The target was the hypervirulence associated protein TUDOR domain-containing protein from Aspergillus.

Target sequence (possibly a single domain): MTESQIPDSIVREGGTRPYVTPYLDKPKFHVGDQVYVVGPDGNLEGVFLVASVLAPDSCTLSDEYGNPAKGGTAIKVESLVAA

Starting nanobody, numbered sequentially along the chain: EVQLLESGGGEVQPGGSLRLSCAASGFTVSSNIMSWYRQAPGKQREWVSTIFPRGKTFYAESVKGRFTISRDNAKNTLYLQMSSLRAEDTAVYYCAKIELGRGGSGRYTVGYAYWGQGTLVTVKP

Predicted complex (target, then binder):
């Protein structure tokens, strides 16, 4: 059995269980986090705040006053980087 | 004084691999936003990849899965590992230090780039 890449807290020696373990699949960002959005051309937009976390991989953004950014649309966290 | 010196370019057959290097001085690579750009003859300079201080990386769609940006903090050097090279990858490749500056107003960051002189990658037809 091939061991998969596992975070430090769940690296195991031996065993036969599959490496689909109960990882904490926590959201990468939390409400209030400062982020940049990286565009497809490499340009940075920001700084924005995470306004809501819709899923571990998706959130909405705001300016610092709470006004929606990007029209309030859901943004994939793969496009975000912590400021 | 910021200085960037790219190296590692050359001729390669389609499907081949090259690793580009960017030796930096005047600043610490690991503490800065670092990018690779490229410019093919007769075309505008285009973004290739970026690595952020905390290690998150981003890639242009055209190179995703084939190129890997990395750095060696002990050598203060940025790398671009290129594989599965294609003719359209032929270009002069530039290392860039991206500085988020005070040129913008209020709540927006304006980015500036310091460039190296480039290294030529030629993928034979």

All structures and binding outcomes described here were predicted computationally, and none was measured.

## Round 1: Ile33 and Tyr108

With Ile33→Asn in CDR1 and Tyr108→Asn in CDR3, predicted binding worsened relative to the starting design, which remained the baseline. Neither design could be placed reliably on the target, so contacts offered no explanation. Both edits put a small polar amide in place of a more hydrophobic side chain, and their effects could not be separated.

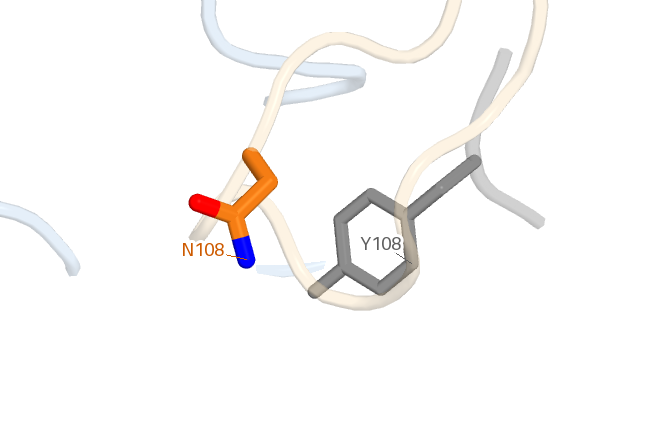
Tyr108→Asn, with the old side chain (gray) overlaid on the pose of the new (orange); target residues, blue in other close-ups, are too distant to be drawn. Dashes in these pictures mark polar contacts in a single prediction; the text goes by what most predictions agree on, which may be fewer bonds.

## Round 2: Leu100 and Tyr108

Leu100→Trp and Tyr108→Thr, both in CDR3, together lowered the predicted affinity. The pair added a bulky aromatic group at one position and removed one at the other. The binding geometry was again uncertain, and the loss could not be assigned to either edit. Neither was kept.

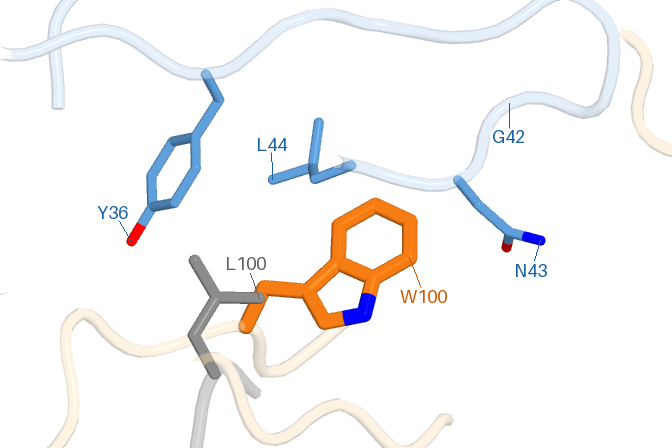
Leu100→Trp, shown with target Tyr36, Gly42, Asn43 and Leu44.

## Round 3: Ile33

Relative to the baseline, Ile33→Leu made the modelled interaction weaker and was discarded. Leucine matches isoleucine in size but branches one carbon farther from the backbone. Shape may therefore have mattered here, although there were no dependable contacts to confirm it.

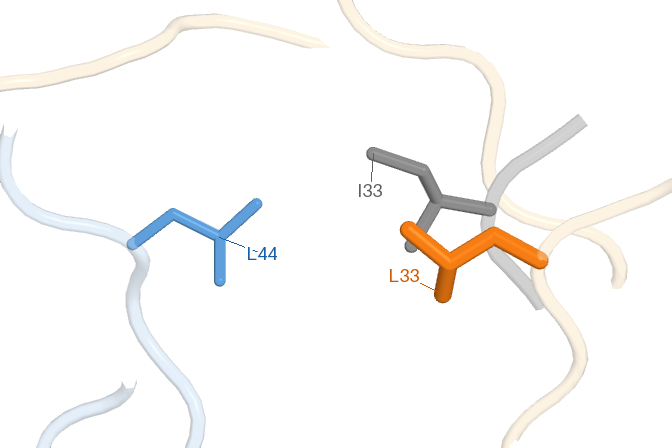
Ile33→Leu, shown with target Leu44.

## Round 4: Ile33

The Ile33→Val variant was predicted to bind about as strongly as the baseline, which stayed unchanged. Its placement also remained unresolved. Valine is smaller than isoleucine but shares its β-branching, so the contrast with leucine suggested that branching near the backbone mattered more than volume.

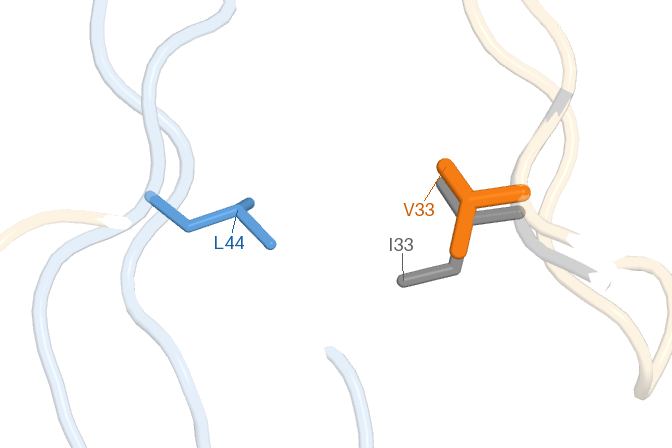
Ile33→Val beside target Leu44.

## Round 5: Arg54 and Gly111

Predicted binding improved with Arg54→Gly in CDR2 and Gly111→Ser in CDR3, and this variant became the baseline. The nanobody now took up a well-defined position, in which Ser111 grazed target Leu44 and Gly54 made no consistent target contact.

Removing a long, charged side chain may have let CDR2 settle, or replacing a glycine may have restrained CDR3. These sparse contacts did not explain the gain, and neither edit was tested alone.

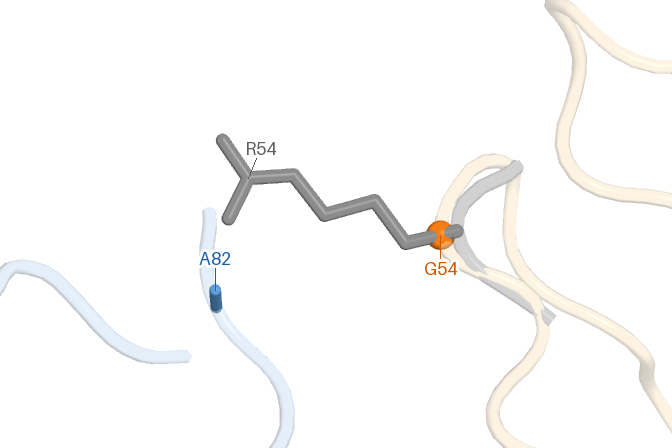
Arg54→Gly, shown with target Ala82.

## Round 6: Ile33

Ile33→Leu, applied to the new baseline, greatly lowered the computed affinity and was dropped. Ile33 had made only glancing contact with target Leu44, yet with leucine the complex lost its defined arrangement. So light a contact could hardly account for the loss. As rounds 3 and 4 suggested, a β-branched residue may suit this position, perhaps by supporting the neighbouring binder loops.

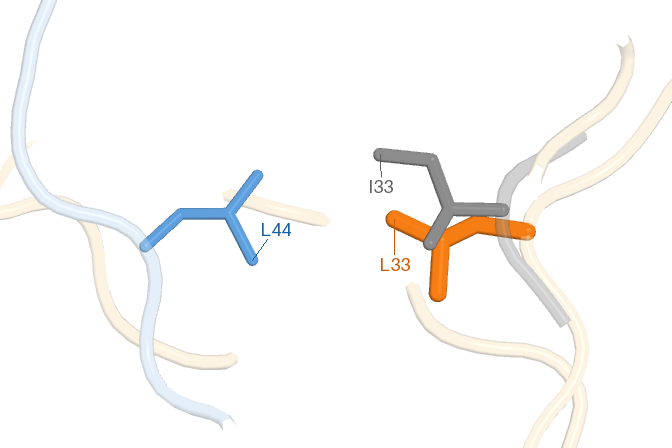
Ile33→Leu next to target Leu44.

## Round 7: Lys56

Lys56→Gly in CDR2 made the predicted interaction weaker than that of the baseline and was not retained. Lys56 had formed hydrogen bonds to the backbone of target Val77 and Leu80, whereas the variant could not be positioned with confidence. A lysine amine is well suited to exposed carbonyls near the end of a helix, and glycine has no side chain to reach them.

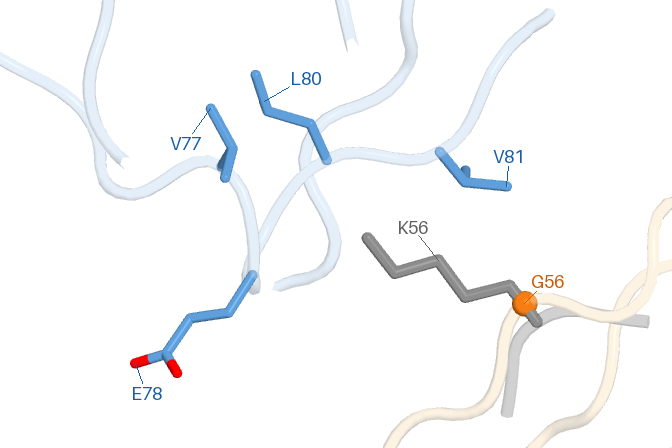
Lys56→Gly, shown with target Val77, Glu78, Leu80 and Val81.

## Round 8: Lys56

The Lys56→Ile variant was expected to bind less strongly than the baseline, so lysine was kept. Ile56 rested against target Val81 but gave up the hydrogen bonds to Val77 and Leu80. A main-chain hydrogen bond between binder Tyr108 and target Gly46 also disappeared. Together with the glycine result, this implied that the position benefited from a long hydrogen-bond donor, for which hydrophobic contact was a poor substitute.

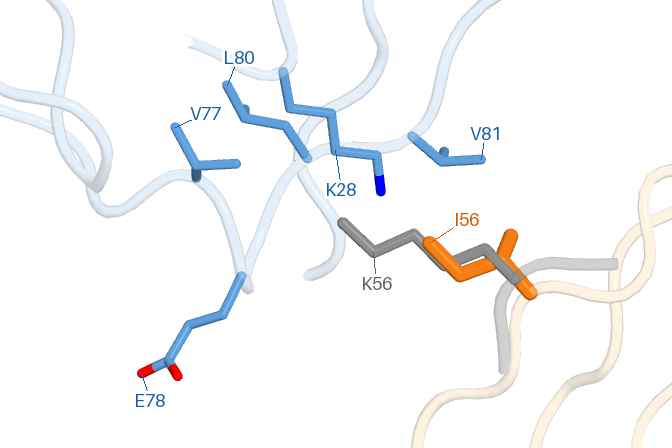
Lys56→Ile among target Lys28, Val77, Glu78, Leu80 and Val81.

## Round 9: Val110

Modelled binding improved greatly with Val110→Ile in CDR3, and the edit joined the baseline. Val110 had no persistent contact with the target, whereas Ile110 packed against target Leu44. Elsewhere, binder Lys56 gained packing with target Val81, and binder Arg107 with target Glu45 and Phe48.

Isoleucine adds a carbon while keeping the β-branch. That extra reach probably closed a gap to the hydrophobic Leu44 and helped both CDR2 and CDR3 sit more snugly.

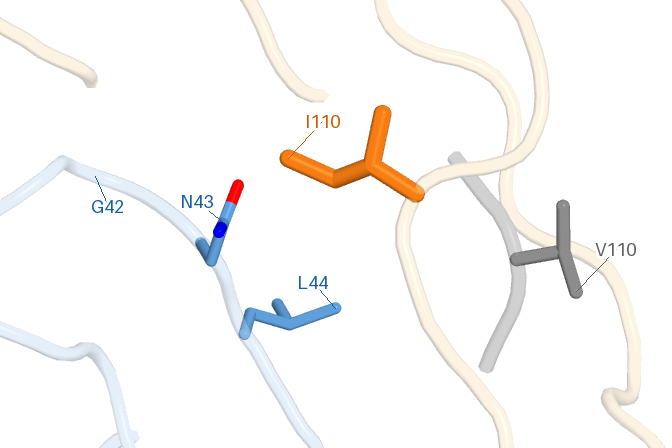
Val110→Ile with target Gly42, Asn43 and Leu44, the earlier binder overlaid on the new pose.

## Round 10: Phe58

Phe58→Leu in CDR2 sharply lowered the predicted affinity and was rejected. The phenyl ring had lain against target Val38, Ser79 and Val81, and without it no reliable binding mode emerged. Leucine is also hydrophobic, but it presumably lacked the broad, flat face needed to cover this largely nonpolar patch.

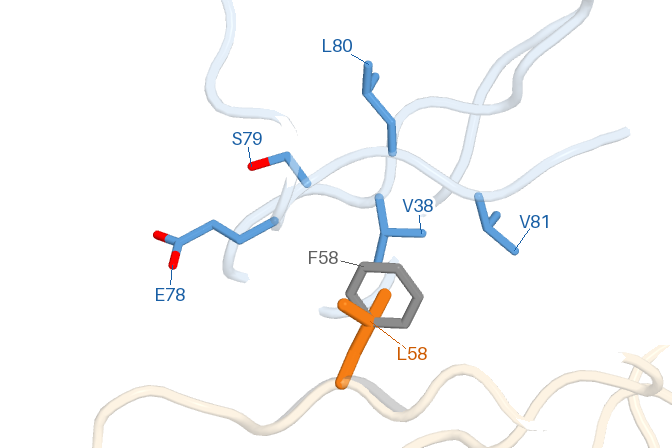
Phe58→Leu overlaid on the earlier pose, with target Val38, Glu78, Ser79, Leu80 and Val81.

## Round 11: Leu100

Relative to the baseline, Leu100→Tyr weakened the computed interaction and was not carried forward. Leu100 had packed against target Tyr36 and Leu44. Tyr100 lost the Tyr36 contact, lay against target Asn43 and Leu44, and formed a hydrogen bond to the backbone of target Gly42.

The nanobody also shifted. Its Lys56 traded packing on target Val81 for Glu78, its Phe58 reached target Leu80, and its Gly106 formed a main-chain hydrogen bond with target Gly46. Meanwhile, binder Phe52 lost its contact with target Leu44, as did binder Arg107 with target Phe48. The new contacts apparently did not repay the packing given up to accommodate the larger side chain.

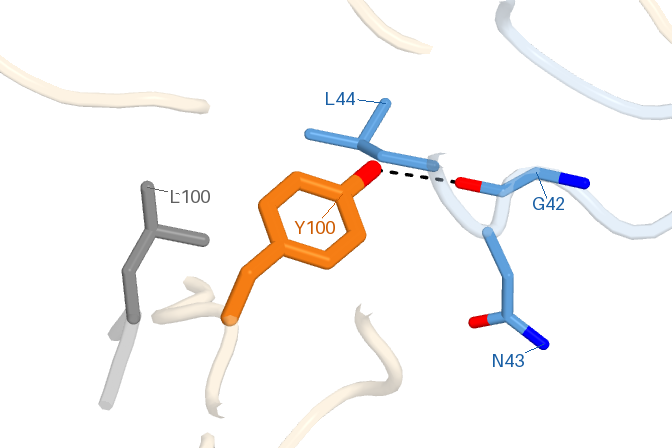
Leu100→Tyr with target Gly42, Asn43 and Leu44, the earlier binder overlaid on the new pose.

## Round 12: Leu100

The Leu100→Val variant was predicted to bind less strongly than the baseline and was set aside. Val100 still met target Tyr36 but no longer packed against Leu44, and the nanobody adopted a different pose. Tyrosine and valine had each preserved only part of leucine's contacts, suggesting that leucine had the length and shape to bridge both target residues.

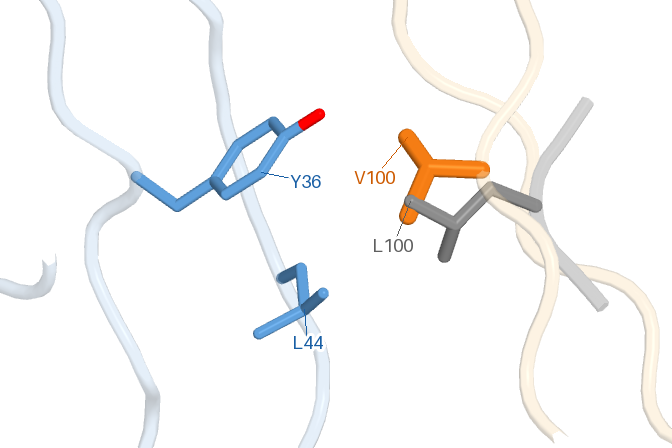
Leu100→Val, shown with target Tyr36 and Leu44.

## Round 13: Phe52

Predicted binding worsened severely with Phe52→Val in CDR2, and phenylalanine was retained. Phe52 had contacted target Val38, Leu44 and Val81, a hydrophobic cluster presented by the β-strands, while the valine variant had no well-defined placement. The much shorter side chain probably could not span this cluster and left a gap in the interface.

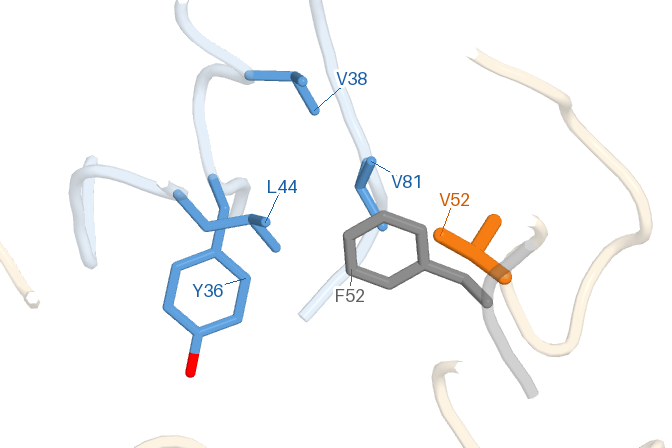
Phe52→Val among target Tyr36, Val38, Leu44 and Val81.

## Round 14: Tyr112

Tyr112→Asp in CDR3 raised the predicted affinity and was incorporated into the baseline. Neither tyrosine nor aspartate touched the target consistently, so direct contacts did not explain the gain. Exchanging a large aromatic residue for a small acidic one may have influenced the conformation of CDR3.

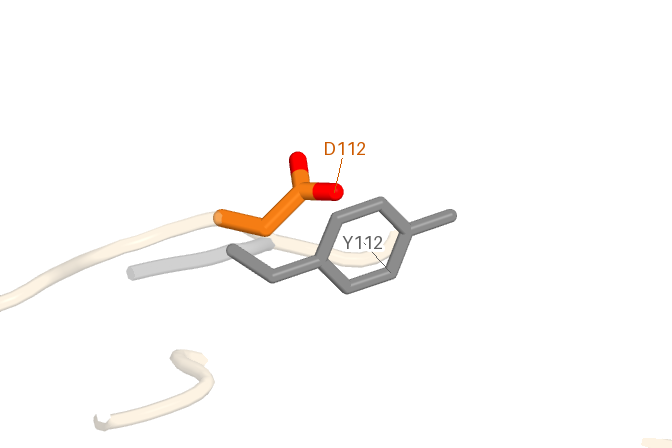
Tyr112→Asp, with the earlier binder overlaid on the new pose and no target residue near enough to be drawn.

## Round 15: Phe58

On the updated baseline, Phe58→Leu made the modelled interaction far weaker and was again rejected. As in round 10, the ring had covered target Val38, Ser79 and Val81, and its replacement left the complex poorly defined. The same result in two backgrounds supported the inference that this patch needed more surface than leucine could supply.

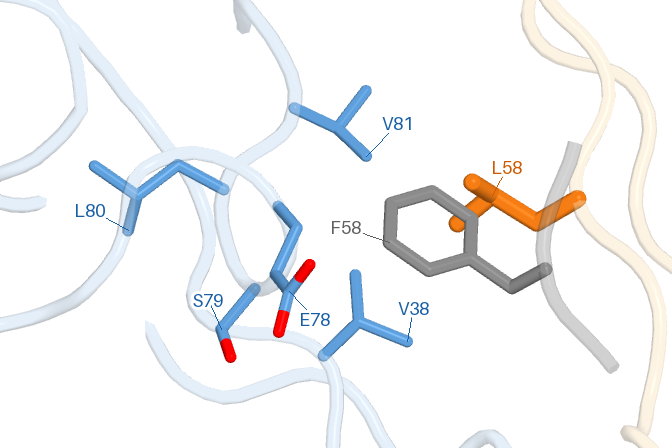
Phe58→Leu, shown with target Val38, Glu78, Ser79, Leu80 and Val81.

## Round 16: Ser31 and Arg107

The variant with Ser31→Arg in CDR1 and Arg107→Gly in CDR3 was computed to bind far less strongly than the baseline, and both edits were discarded. Position 31 had no stable target contact before or after. Arg107 had formed a salt bridge with target Glu45 and packed against both Glu45 and Phe48, whereas Gly107 only brushed target Gly46.

Arginine can pair its charge with a carboxylate while lying along an aromatic ring. Losing that combination was the likelier cause, although the edits were not tested separately.

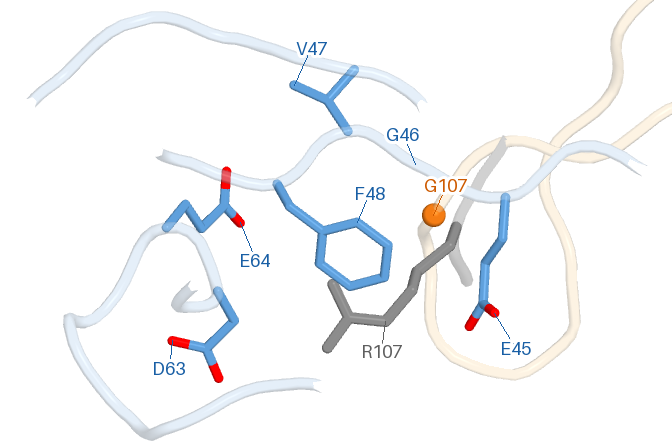
Arg107→Gly, shown with target Glu45, Gly46, Val47, Phe48, Asp63 and Glu64.

## Round 17: Ser105

Predicted binding held roughly steady with Ser105→Gly in CDR3, and the baseline kept its serine. Ser105 had been in marginal contact with target Glu45, and Gly105 made no lasting contact. The serine hydroxyl therefore appeared to contribute little.

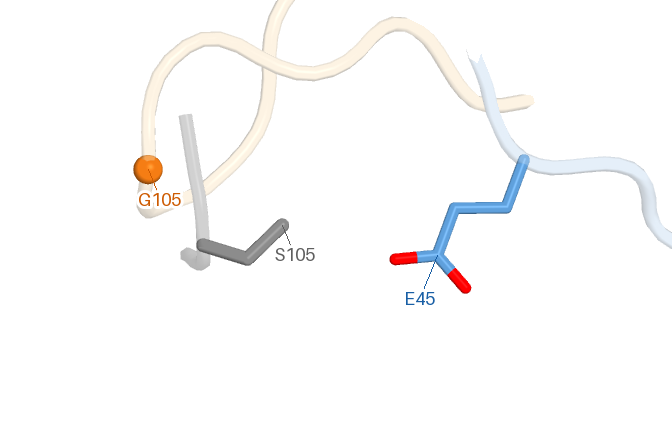
Ser105→Gly beside target Glu45.

## Final design and preferences of the target

The best design was the baseline established in round 14, carrying Arg54→Gly, Val110→Ile, Gly111→Ser and Tyr112→Asp. It was predicted to bind far more strongly than the starting nanobody, and its interface was modelled with confidence.

Final sequence: EVQLLESGGGEVQPGGSLRLSCAASGFTVSSNIMSWYRQAPGKQREWVSTIFPGGKTFYAESVKGRFTISRDNAKNTLYLQMSSLRAEDTAVYYCAKIELGRGGSGRYTISDAYWGQGTLVTVKP

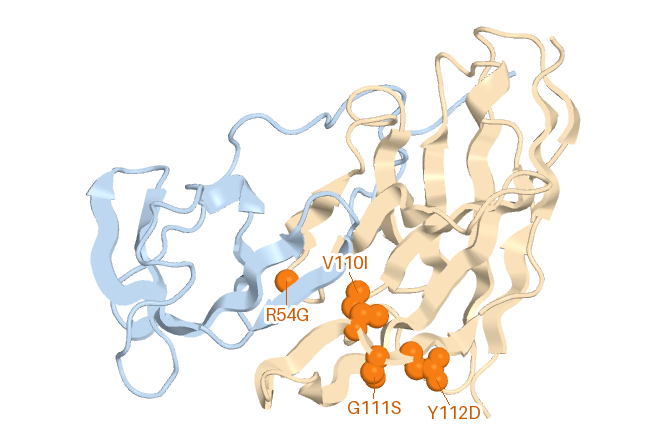
The final complex, with the target in pale blue, the binder in pale orange and the side chains that differ from the start as orange spheres.

The predictions favored close hydrophobic coverage of target Tyr36, Val38, Leu44 and Val81. On the binder, this meant phenylalanine at 52 and 58, leucine at 100 to bridge target Tyr36 and Leu44, and isoleucine at 110 to reach Leu44. Framework Trp47, which was never edited, lay against the target loop from Pro40 to Gly42.

Around this core, they favored long basic side chains: binder Lys56 for the backbone of target Val77 and Leu80, and probably binder Arg107 for target Glu45 and Phe48. Binder Tyr108 bonded through its main chain to that of target Gly46, and binder Thr109 hydrogen-bonded to the backbone of target Leu44. With little or no direct contact, a β-branched residue at binder position 33, Asp112 and the pairing of Gly54 with Ser111 were also preferred.

The predictions argued against shrinking either phenylalanine, placing tyrosine or valine at 100, placing leucine at 33, or removing the basic side chain at 56 or, less certainly, at 107.